Designing a nanobody against an XRE family transcriptional regulator

Target, an XRE family transcriptional regulator: MVKATSITNSIRGLRFEHGEMTQADLARQVGVTRQTIIAIEQGRYSPSLEVAFQIARVFNRPLDEVFQYPAGPTPPASPAPPTPGGRS

Starting nanobody: QVQLVESGGGSVQAGGSLRLSCAASGYTYDIATMAWFRQAPGKGDERVAVIDTIEGWTNYADSVKGRFTISQDNAKNTVYLQMNSLKPEDTALYYCASRDDDSDYNSDYNWGQGTQVTVSS

Co-folded model of the target and the binder:
Amino acid sequence: MVKATSITNSIRGLRFEHGEMTQADLARQVGVTRQTIIAIEQGRYSPSLEVAFQIARVFNRPLDEVFQYPAGPTPPASPAPPTPGGRS
Amino acid sequence: QVQLVESGGGSVQAGGSLRLSCAASGYTYDIATMAWFRQAPGKGDERVAVIDTIEGWTNYADSVKGRFTISQDNAKNTVYLQMNSLKPEDTALYYCASRDDDSDYNSDYNWGQGTQVTVSS
């Protein structure tokens, strides 16, 4: 049984923005099965790093705009670094 | 197979409103998007509105923005097109279309038969 993952993703929204791309079309472009795309979108399966970058390339987006990982516990207090934010 | 049945067309004077409905039946499980297209006499097809059936995101053609609204019911088996401030140039045969997530190549649409909208001055 494939383990669920805490990684979330924006793939359905990105597909909508890109001409309402179907799961099958994305799968074909990346070279995986549609069932693999379904499992990734539903959070039932974490893709390999290479497949994750391939998906991001289809949408021409940085990886962290396609996949997200939940924030962990707040780190111990320290001076906040400058926020690099907003720029890709 | 998905079957799409449009209703709600008719004749109306300019400035009026109509609401089109599209009922989907059959294997609707895999429908990813629903859309409304129109074909005016002597013109090609124009996609006027689209909705994502799960998240509810929408897009509109510039020609109808602010006047038309696409929406769906809670069961997501029916989509609507609310058409306000109608103009004679909105006269067309309006088609409902759906696209499944399991299309292997290019986007394949399932098409309804269409419902006529006529806007008189």
């Amino acid at each position: 049984m494939v383990k669920a993952t805490s990684i979330t993703n924006s793939i359905r929204g990105l597909r909508f923005e890109h001409g309402e791309m179907t799961q099958a079309d994305l799968a074909r472009q990346v070279g995986v099965t549609r069932q693999t795309i379904i499992a990734i979108e539903q959070g039932r399966y974490s893709p390999s790093l290479e497949v994750a970058f391939q998906i991001a390339r289809v949408f021409n987006r940085p990886l962290d705009e396609v996949f997200q990982y939940p924030a962990g516990p707040t780190p111990p207090a320290s001076p906040a670094p400058p926020t690099p934010g907003g720029r890709s | 197979q998905v079957q799409l049945v449009e209703s709600g067309g008719g004749s109306v004077q300019a400035g009026g409103s109509l609401r089109l409905s599209c009922a989907a039946s059959g294997y609707t499980y895999d429908i990813a998007t629903m859309a409304w297209f129109r074909q005016a006499p002597g013109k090609g097809d124009e996609r006027v509105a689209v909705i994502d059936t799960i998240e509810g995101w929408t897009n509109y053609a510039d020609s109808v923005k602010g006047r038309f609204t696409i929406s769906q019911d809670n069961a997501k088996n029916t989509v609507y097109l609310q058409m306000n401030s109608l103009k004679p140039e909105d006269t067309a045969l309006y088609y409902c279309a759906s696209r499944d997530d399991d299309s292997d190549y290019n986007s394949d649409y399932n098409w309804g038969q269409g419902t006529q909208v006529t806007v008189s001055s």

The site on the target combines helical residues, among them Arg12, Arg15, Phe16, Gln23, Ala24 and Arg34, with a loop containing Glu20, Met21 and Thr22. It offers several positive charges, an aromatic ring, an acid and accessible backbone. All edits are in the nanobody, numbered sequentially along its chain rather than by an antibody scheme. Every structure and effect on binding here is computed by a model, not measured.

1. Asp52→Asn changes a CDR2 residue that forms a salt bridge with target Arg12 and rests against Phe16. Predicted affinity falls sharply, and the model cannot place the mutant reliably. Asparagine has nearly the same shape but no charge, so the charge is probably what matters.

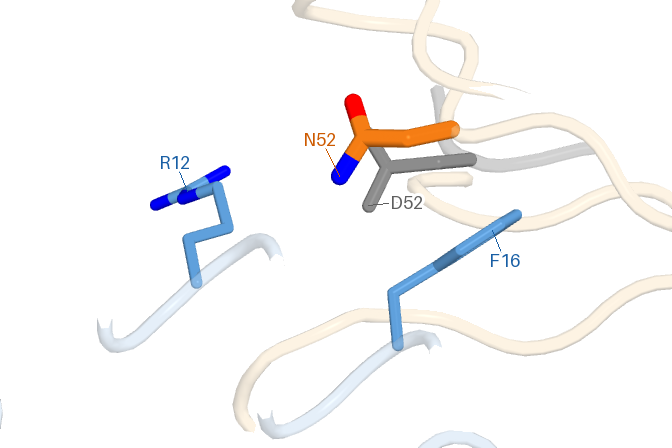
Asp52→Asn beside target Arg12 and Phe16, with the old side chain gray, the new one orange and target residues blue. In every panel, a dashed line is a polar contact in that particular model; only those that persist from model to model count as bonds in the text.

2. Val50→Lys replaces a CDR2 side chain lying against target Phe16 and Glu20. The mutant ranks about the same and is set aside. Lysine keeps both contacts, adding a salt bridge to Glu20 and a hydrogen bond to the Phe16 backbone. The cost of taking its charge out of water may cancel these gains.

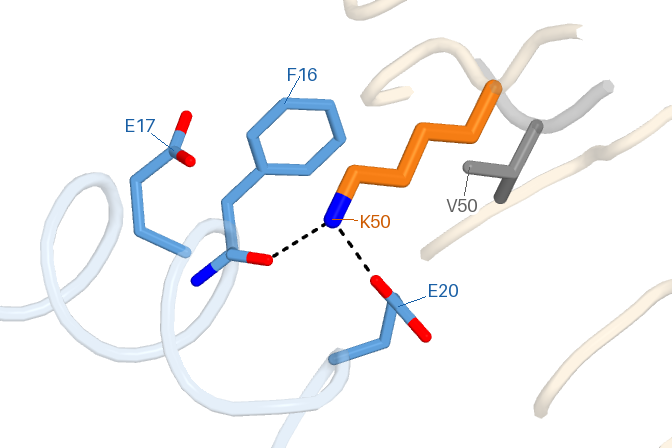
Val50→Lys with target Phe16, Glu17 and Glu20.

3. Arg99→Gln alters a CDR3 residue that hydrogen-bonds to the backbone of target Gly19 and Glu20 and touches Thr22. This mutant ranks lower. Glutamine keeps only the Thr22 contact, probably because it is too short to reach the loop backbone.

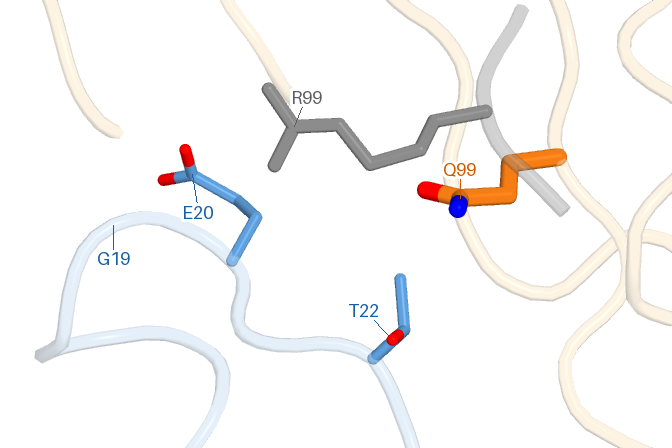
Arg99→Gln with target Gly19, Glu20 and Thr22.

4. Asp102→Glu lengthens a CDR3 acid resting against target Arg34. The edit is expected to reduce affinity. Glutamate gains a salt bridge to Arg34, but binder Asp101 loses its hydrogen bond to the target Gln23 backbone. The new ion pair may not repay the disturbance next door.

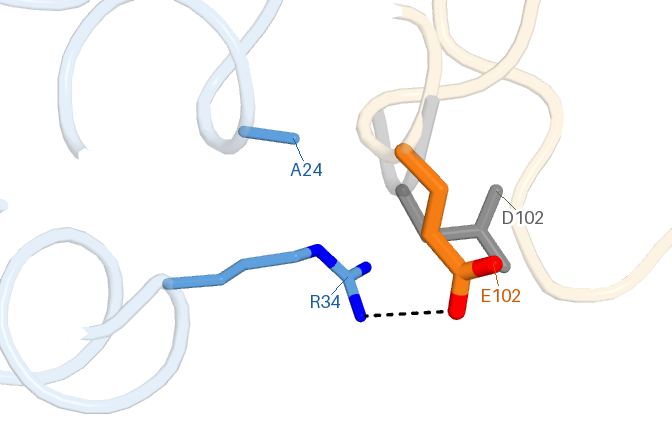
Asp102→Glu with target Ala24 and Arg34.

5. Thr58→Val swaps a hydroxyl for a methyl at a CDR2 position that grazes target Phe16. The mutant ranks worse. Valine touches the ring just as lightly, so local contacts do not explain the result, although binder Asp101 again loses its bond to target Gln23.

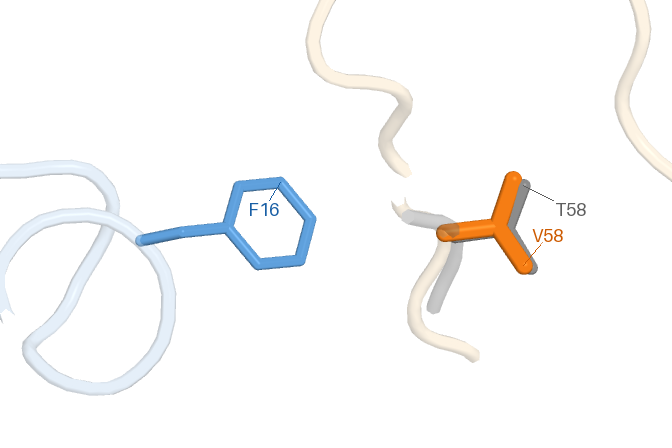
Thr58→Val near target Phe16.

6. Ser103→Trp enlarges a CDR3 residue whose backbone hydrogen-bonds to target Thr22. The mutant is less likely to bind, by the model, and has no dependable placement. The bulky ring may keep this stretch of CDR3 from settling against the target.

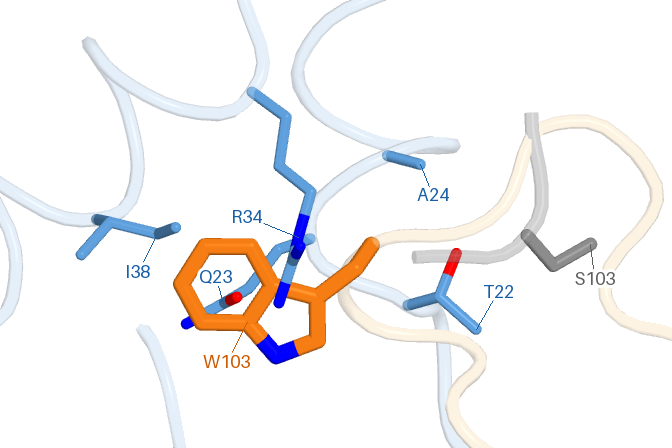
Ser103→Trp laid onto the earlier design's pose, with target Thr22, Gln23, Ala24, Arg34 and Ile38.

7. Thr53→Val removes a hydroxyl from a CDR2 residue in marginal contact with target Arg12. Predicted affinity rises, and this becomes the best design so far, the parent of the following mutants. Valine makes no consistent target contact, so the benefit may be indirect, perhaps through the shape of CDR2.

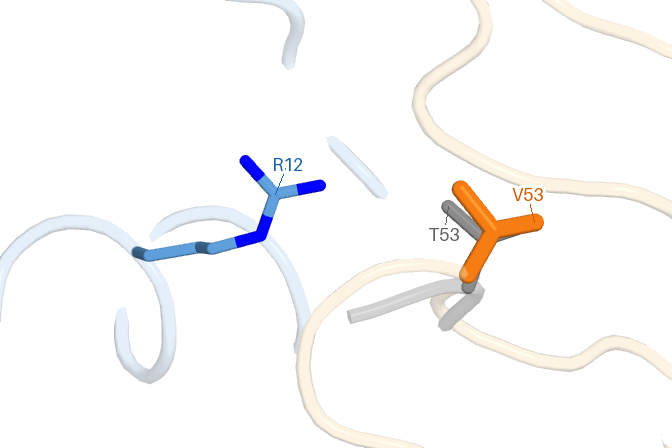
Thr53→Val near target Arg12.

8. Asp101→Thr replaces a CDR3 acid that forms salt bridges with target Arg12 and Arg15 and backbone hydrogen bonds with Gln23 and Ala24. The mutant ranks far lower. Threonine only brushes Gln23, and binder Asp30, Arg99 and Asp102 also lose contacts. The acid appears to anchor a wider part of the interface.

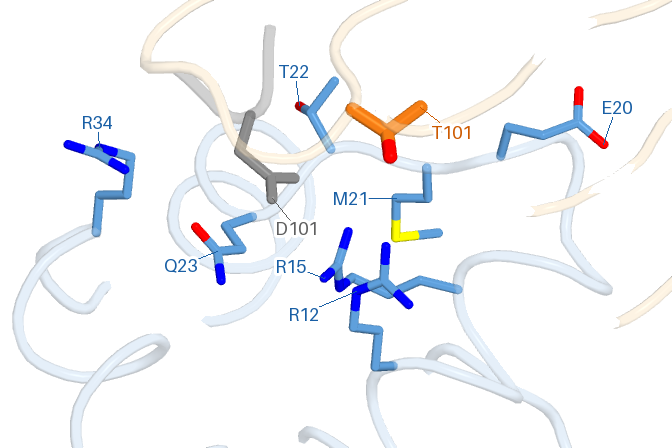
Asp101→Thr with target residues including Arg12, Arg15, Gln23 and Arg34.

9. Ala32→Tyr puts a ring at a CDR1 position whose backbone hydrogen-bonds to target Arg12. The edit is expected to enhance affinity and is carried forward with Val53. Tyrosine nestles among target Arg12, Arg15, Glu20, Met21 and Thr22 and hydrogen-bonds to the backbone of Phe16 and Met21. It seems to fill a hollow that alanine leaves empty, with partners waiting for its hydroxyl.

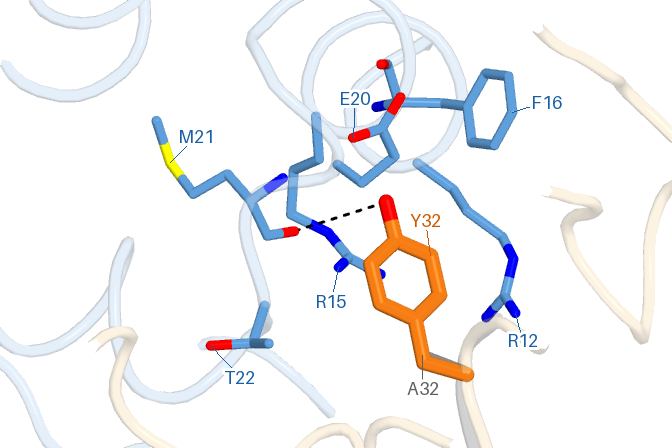
Ala32→Tyr with target Arg12, Arg15, Phe16, Glu20, Met21 and Thr22.

10. Asp52→Tyr exchanges the acid that pairs with target Arg12 and touches Phe16 for an aromatic residue. The mutant ranks far worse, and the model finds no convincing complex. Any ring contact with Phe16 apparently cannot replace the salt bridge.

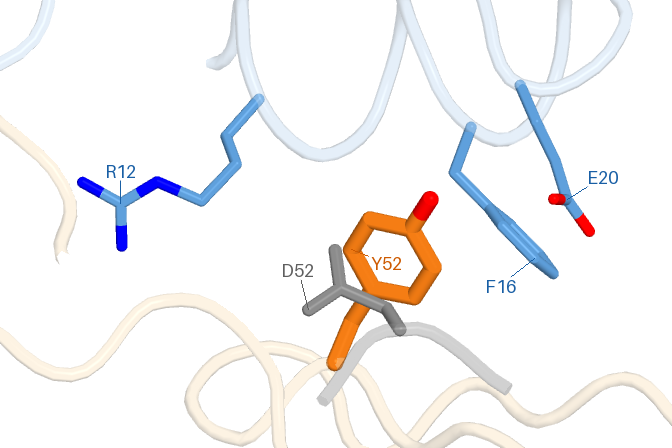
Asp52→Tyr with target Arg12, Phe16 and Glu20.

11. Asp101→Glu + Asp102→Ser changes two CDR3 neighbors, the first paired with target Arg12 and Arg15, the second resting on Arg34. The mutant ranks higher, and both edits join the best design so far. Glu101 retains the salt bridges and backbone bonds, while Ser102 only skims target Ala24 and Arg34. Binder Tyr105 gains a backbone hydrogen bond to target Asp25, and binder Arg99 loses its bond to target Glu20. CDR3 may sit more comfortably, but neither edit can be credited alone.

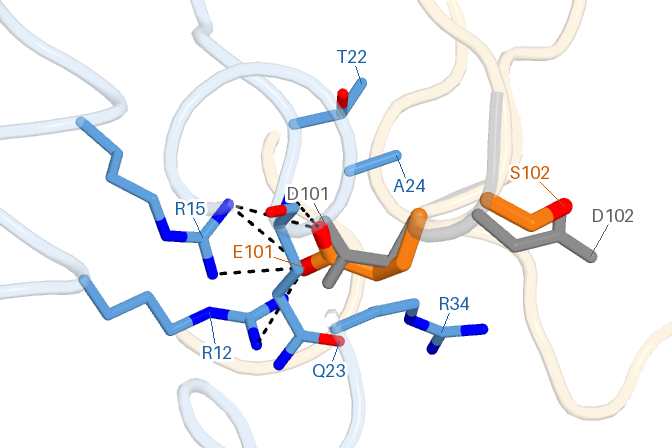
Asp101→Glu + Asp102→Ser with target residues including Arg12, Arg15, Ala24 and Arg34.

12. Thr58→Ser + Ser103→Glu alters one residue that grazes target Phe16 and another whose backbone bonds to Thr22. Predicted affinity is essentially unchanged, and neither edit is kept. Both contacts persist, plausibly because one is marginal and the other uses the main chain.

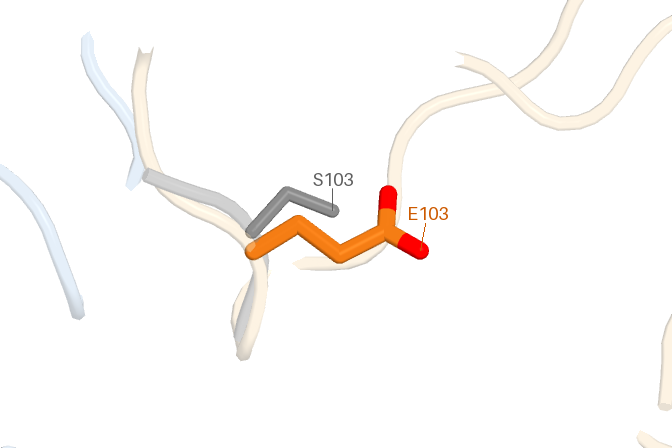
Ser103→Glu, with no target residue close enough to be drawn.

13. Glu101→Thr removes the acid that holds target Arg12 and Arg15 and bonds to the Gln23 and Ala24 backbone. The mutant is far less likely to bind, by the model, and its position on the target becomes uncertain. Both acids suit this position while threonine fails in place of either, which points to a need for the carboxylate.

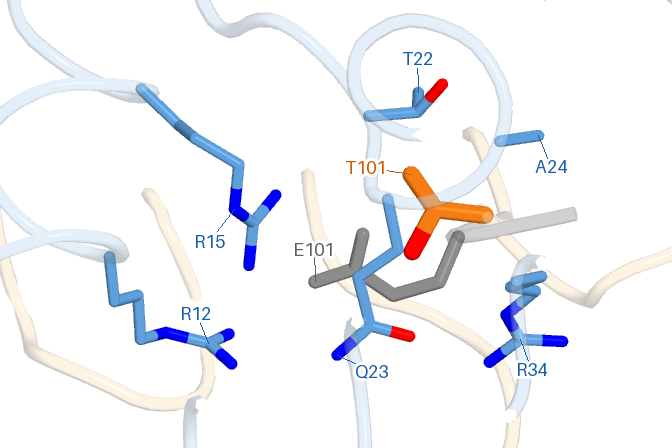
Glu101→Thr laid onto the earlier design's pose, with target residues including Arg12, Arg15, Gln23 and Ala24.

14. Asn59→Pro replaces a CDR2 residue that touches target Phe16 and hydrogen-bonds to Glu20. Predicted affinity falls. Proline keeps the ring contact but loses the hydrogen bond, and binder Tyr105 loses its bond to target Asp25. The missing amide and a constrained backbone could both contribute.

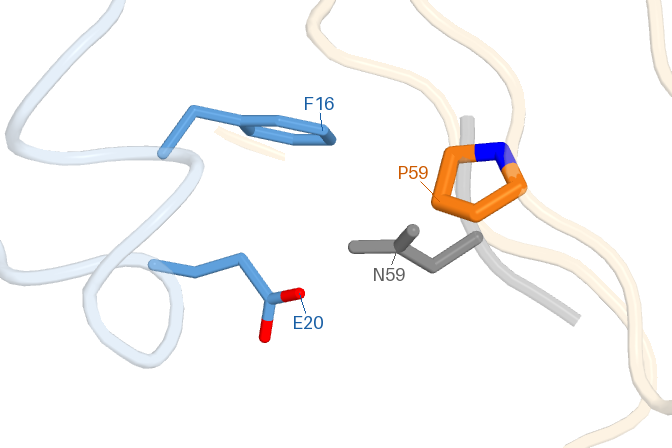
Asn59→Pro with target Phe16 and Glu20.

15. Asp104→Pro changes a CDR3 residue in faint contact with target Thr22 and Asp25. The ranking holds about level, and the edit is not retained. The proline backbone bonds to target Arg28 and binder Arg99 regains its bonds to the target loop, but binder Tyr105 loses its bond to Asp25. The gains and loss seem to balance.

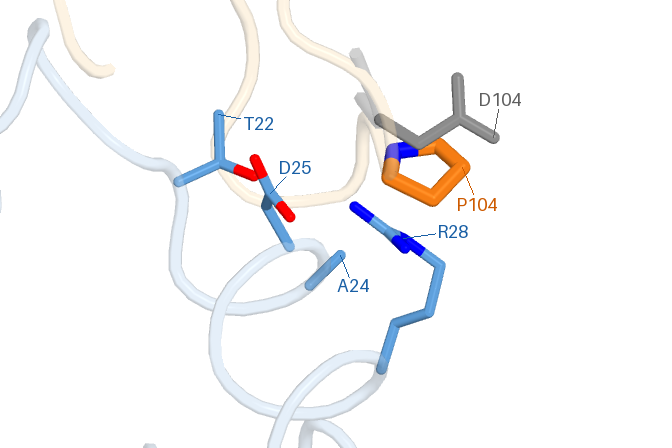
Asp104→Pro with target Thr22, Ala24, Asp25 and Arg28.

16. Tyr32→Trp enlarges the ring that sits between the target's helix and loop and bonds to the Phe16 and Met21 backbone. The edit is expected to reduce affinity greatly. Tryptophan still touches target Arg15, Glu20 and Met21 but makes neither hydrogen bond, and binder Asp30, Asn59 and Glu101 lose polar contacts. The hollow probably favors tyrosine's size and hydroxyl over sheer bulk.

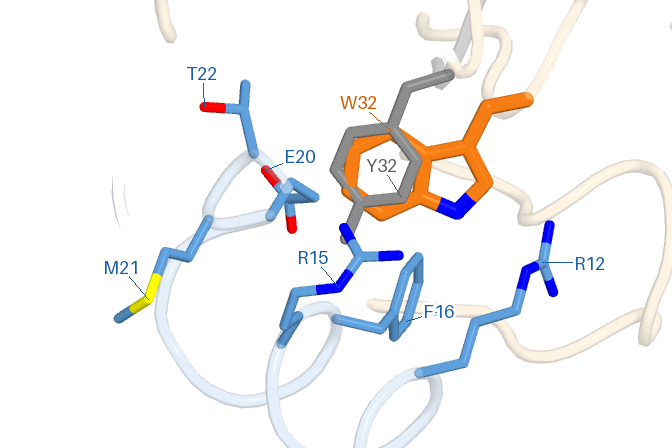
Tyr32→Trp with target Arg12, Arg15, Phe16, Glu20, Met21 and Thr22.

17. Tyr32→Glu + Tyr105→Phe replaces that same CDR1 ring and takes the hydroxyl from a CDR3 tyrosine lying against target Asp25 and Arg28. The mutant ranks much lower and yields no trustworthy arrangement. Losing the ring at 32 and placing an acid near target Glu20 is a plausible cause, though the two effects cannot be separated.

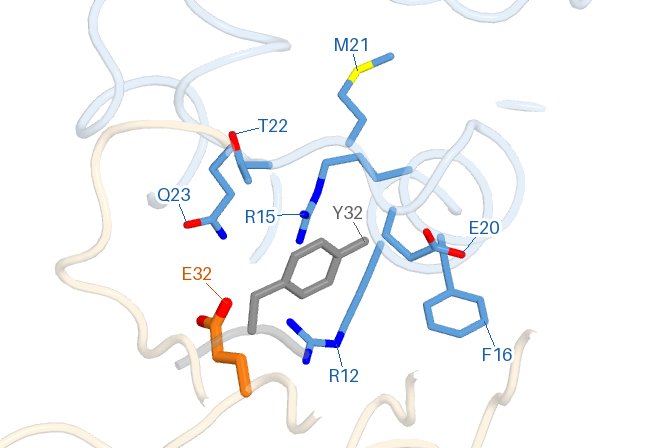
Tyr32→Glu with target residues including Arg12, Arg15, Phe16 and Glu20.

18. Tyr32→Lys substitutes a flexible, positive chain for the ring that contacts target Arg12, Arg15 and the loop. Predicted affinity falls steeply. Lysine scarcely reaches Arg12, the nanobody shifts, and binder Asp30 and Thr33 lose their contacts. It probably fills the hollow poorly and may be repelled by the arginines.

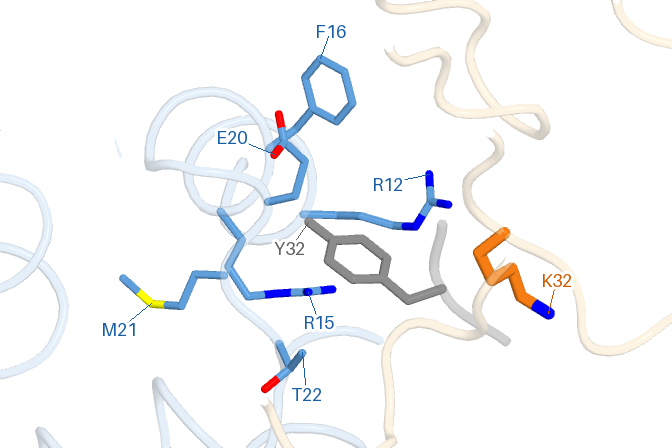
Tyr32→Lys with target Arg12, Arg15, Phe16, Glu20, Met21 and Thr22.

19. Asp52→Trp puts a large ring in place of the acid that meets target Arg12 and Phe16. The mutant ranks much worse, with no reliable bound structure. Asparagine, tyrosine and tryptophan differ in size but all lack the negative charge, the likeliest common explanation.

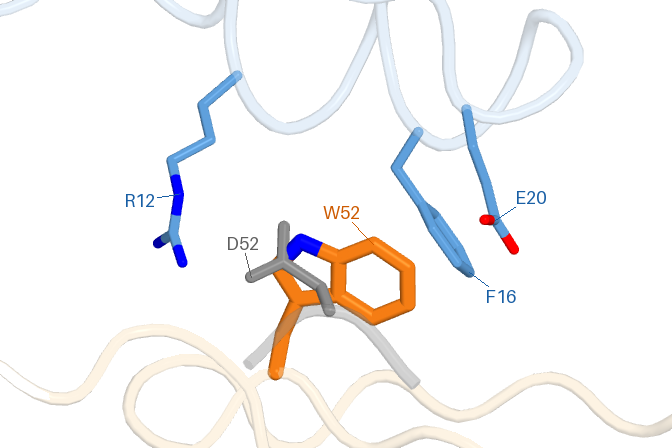
Asp52→Trp with target Arg12, Phe16 and Glu20.

The best design overall is mutant 11, carrying Ala32→Tyr + Thr53→Val + Asp101→Glu + Asp102→Ser. It ranks far higher than the starting nanobody, and its interface is predicted with confidence.

Final nanobody: QVQLVESGGGSVQAGGSLRLSCAASGYTYDIYTMAWFRQAPGKGDERVAVIDVIEGWTNYADSVKGRFTISQDNAKNTVYLQMNSLKPEDTALYYCASRDESSDYNSDYNWGQGTQVTVSS

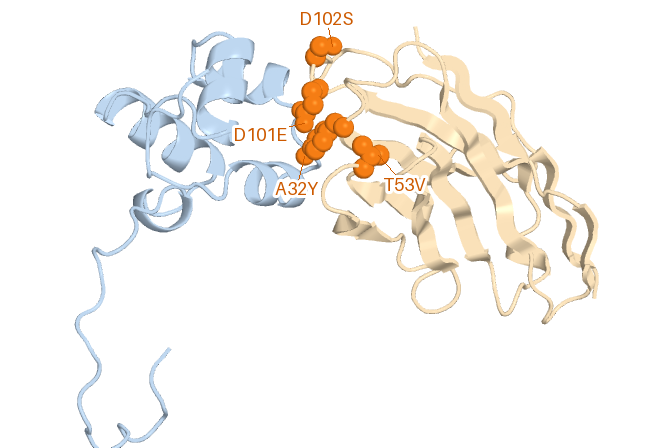
The final complex, with the target pale blue, the binder pale orange and side chains that differ from the start as orange spheres.

Against this target, the predictions favor two well-placed acids and a fitted ring. Binder position 52 calls for aspartate facing target Arg12, and 101 for glutamate or aspartate spanning target Arg12 and Arg15. Position 32 favors tyrosine, which lies between the target's helix and loop and bonds to its backbone. Binder Asn59 and Arg99 are preferred over the alternatives tried, valine at 53 helps without steady contact, and serine at 102 does well alongside Glu101.

The predictions disfavor neutral replacements at binder positions 52 and 101, larger or charged residues at 32, valine at 58, proline at 59, tryptophan at 103, and glutamate at 102 beside Asp101. An extra salt bridge, as at 50 or 102, is not by itself enough to raise predicted affinity.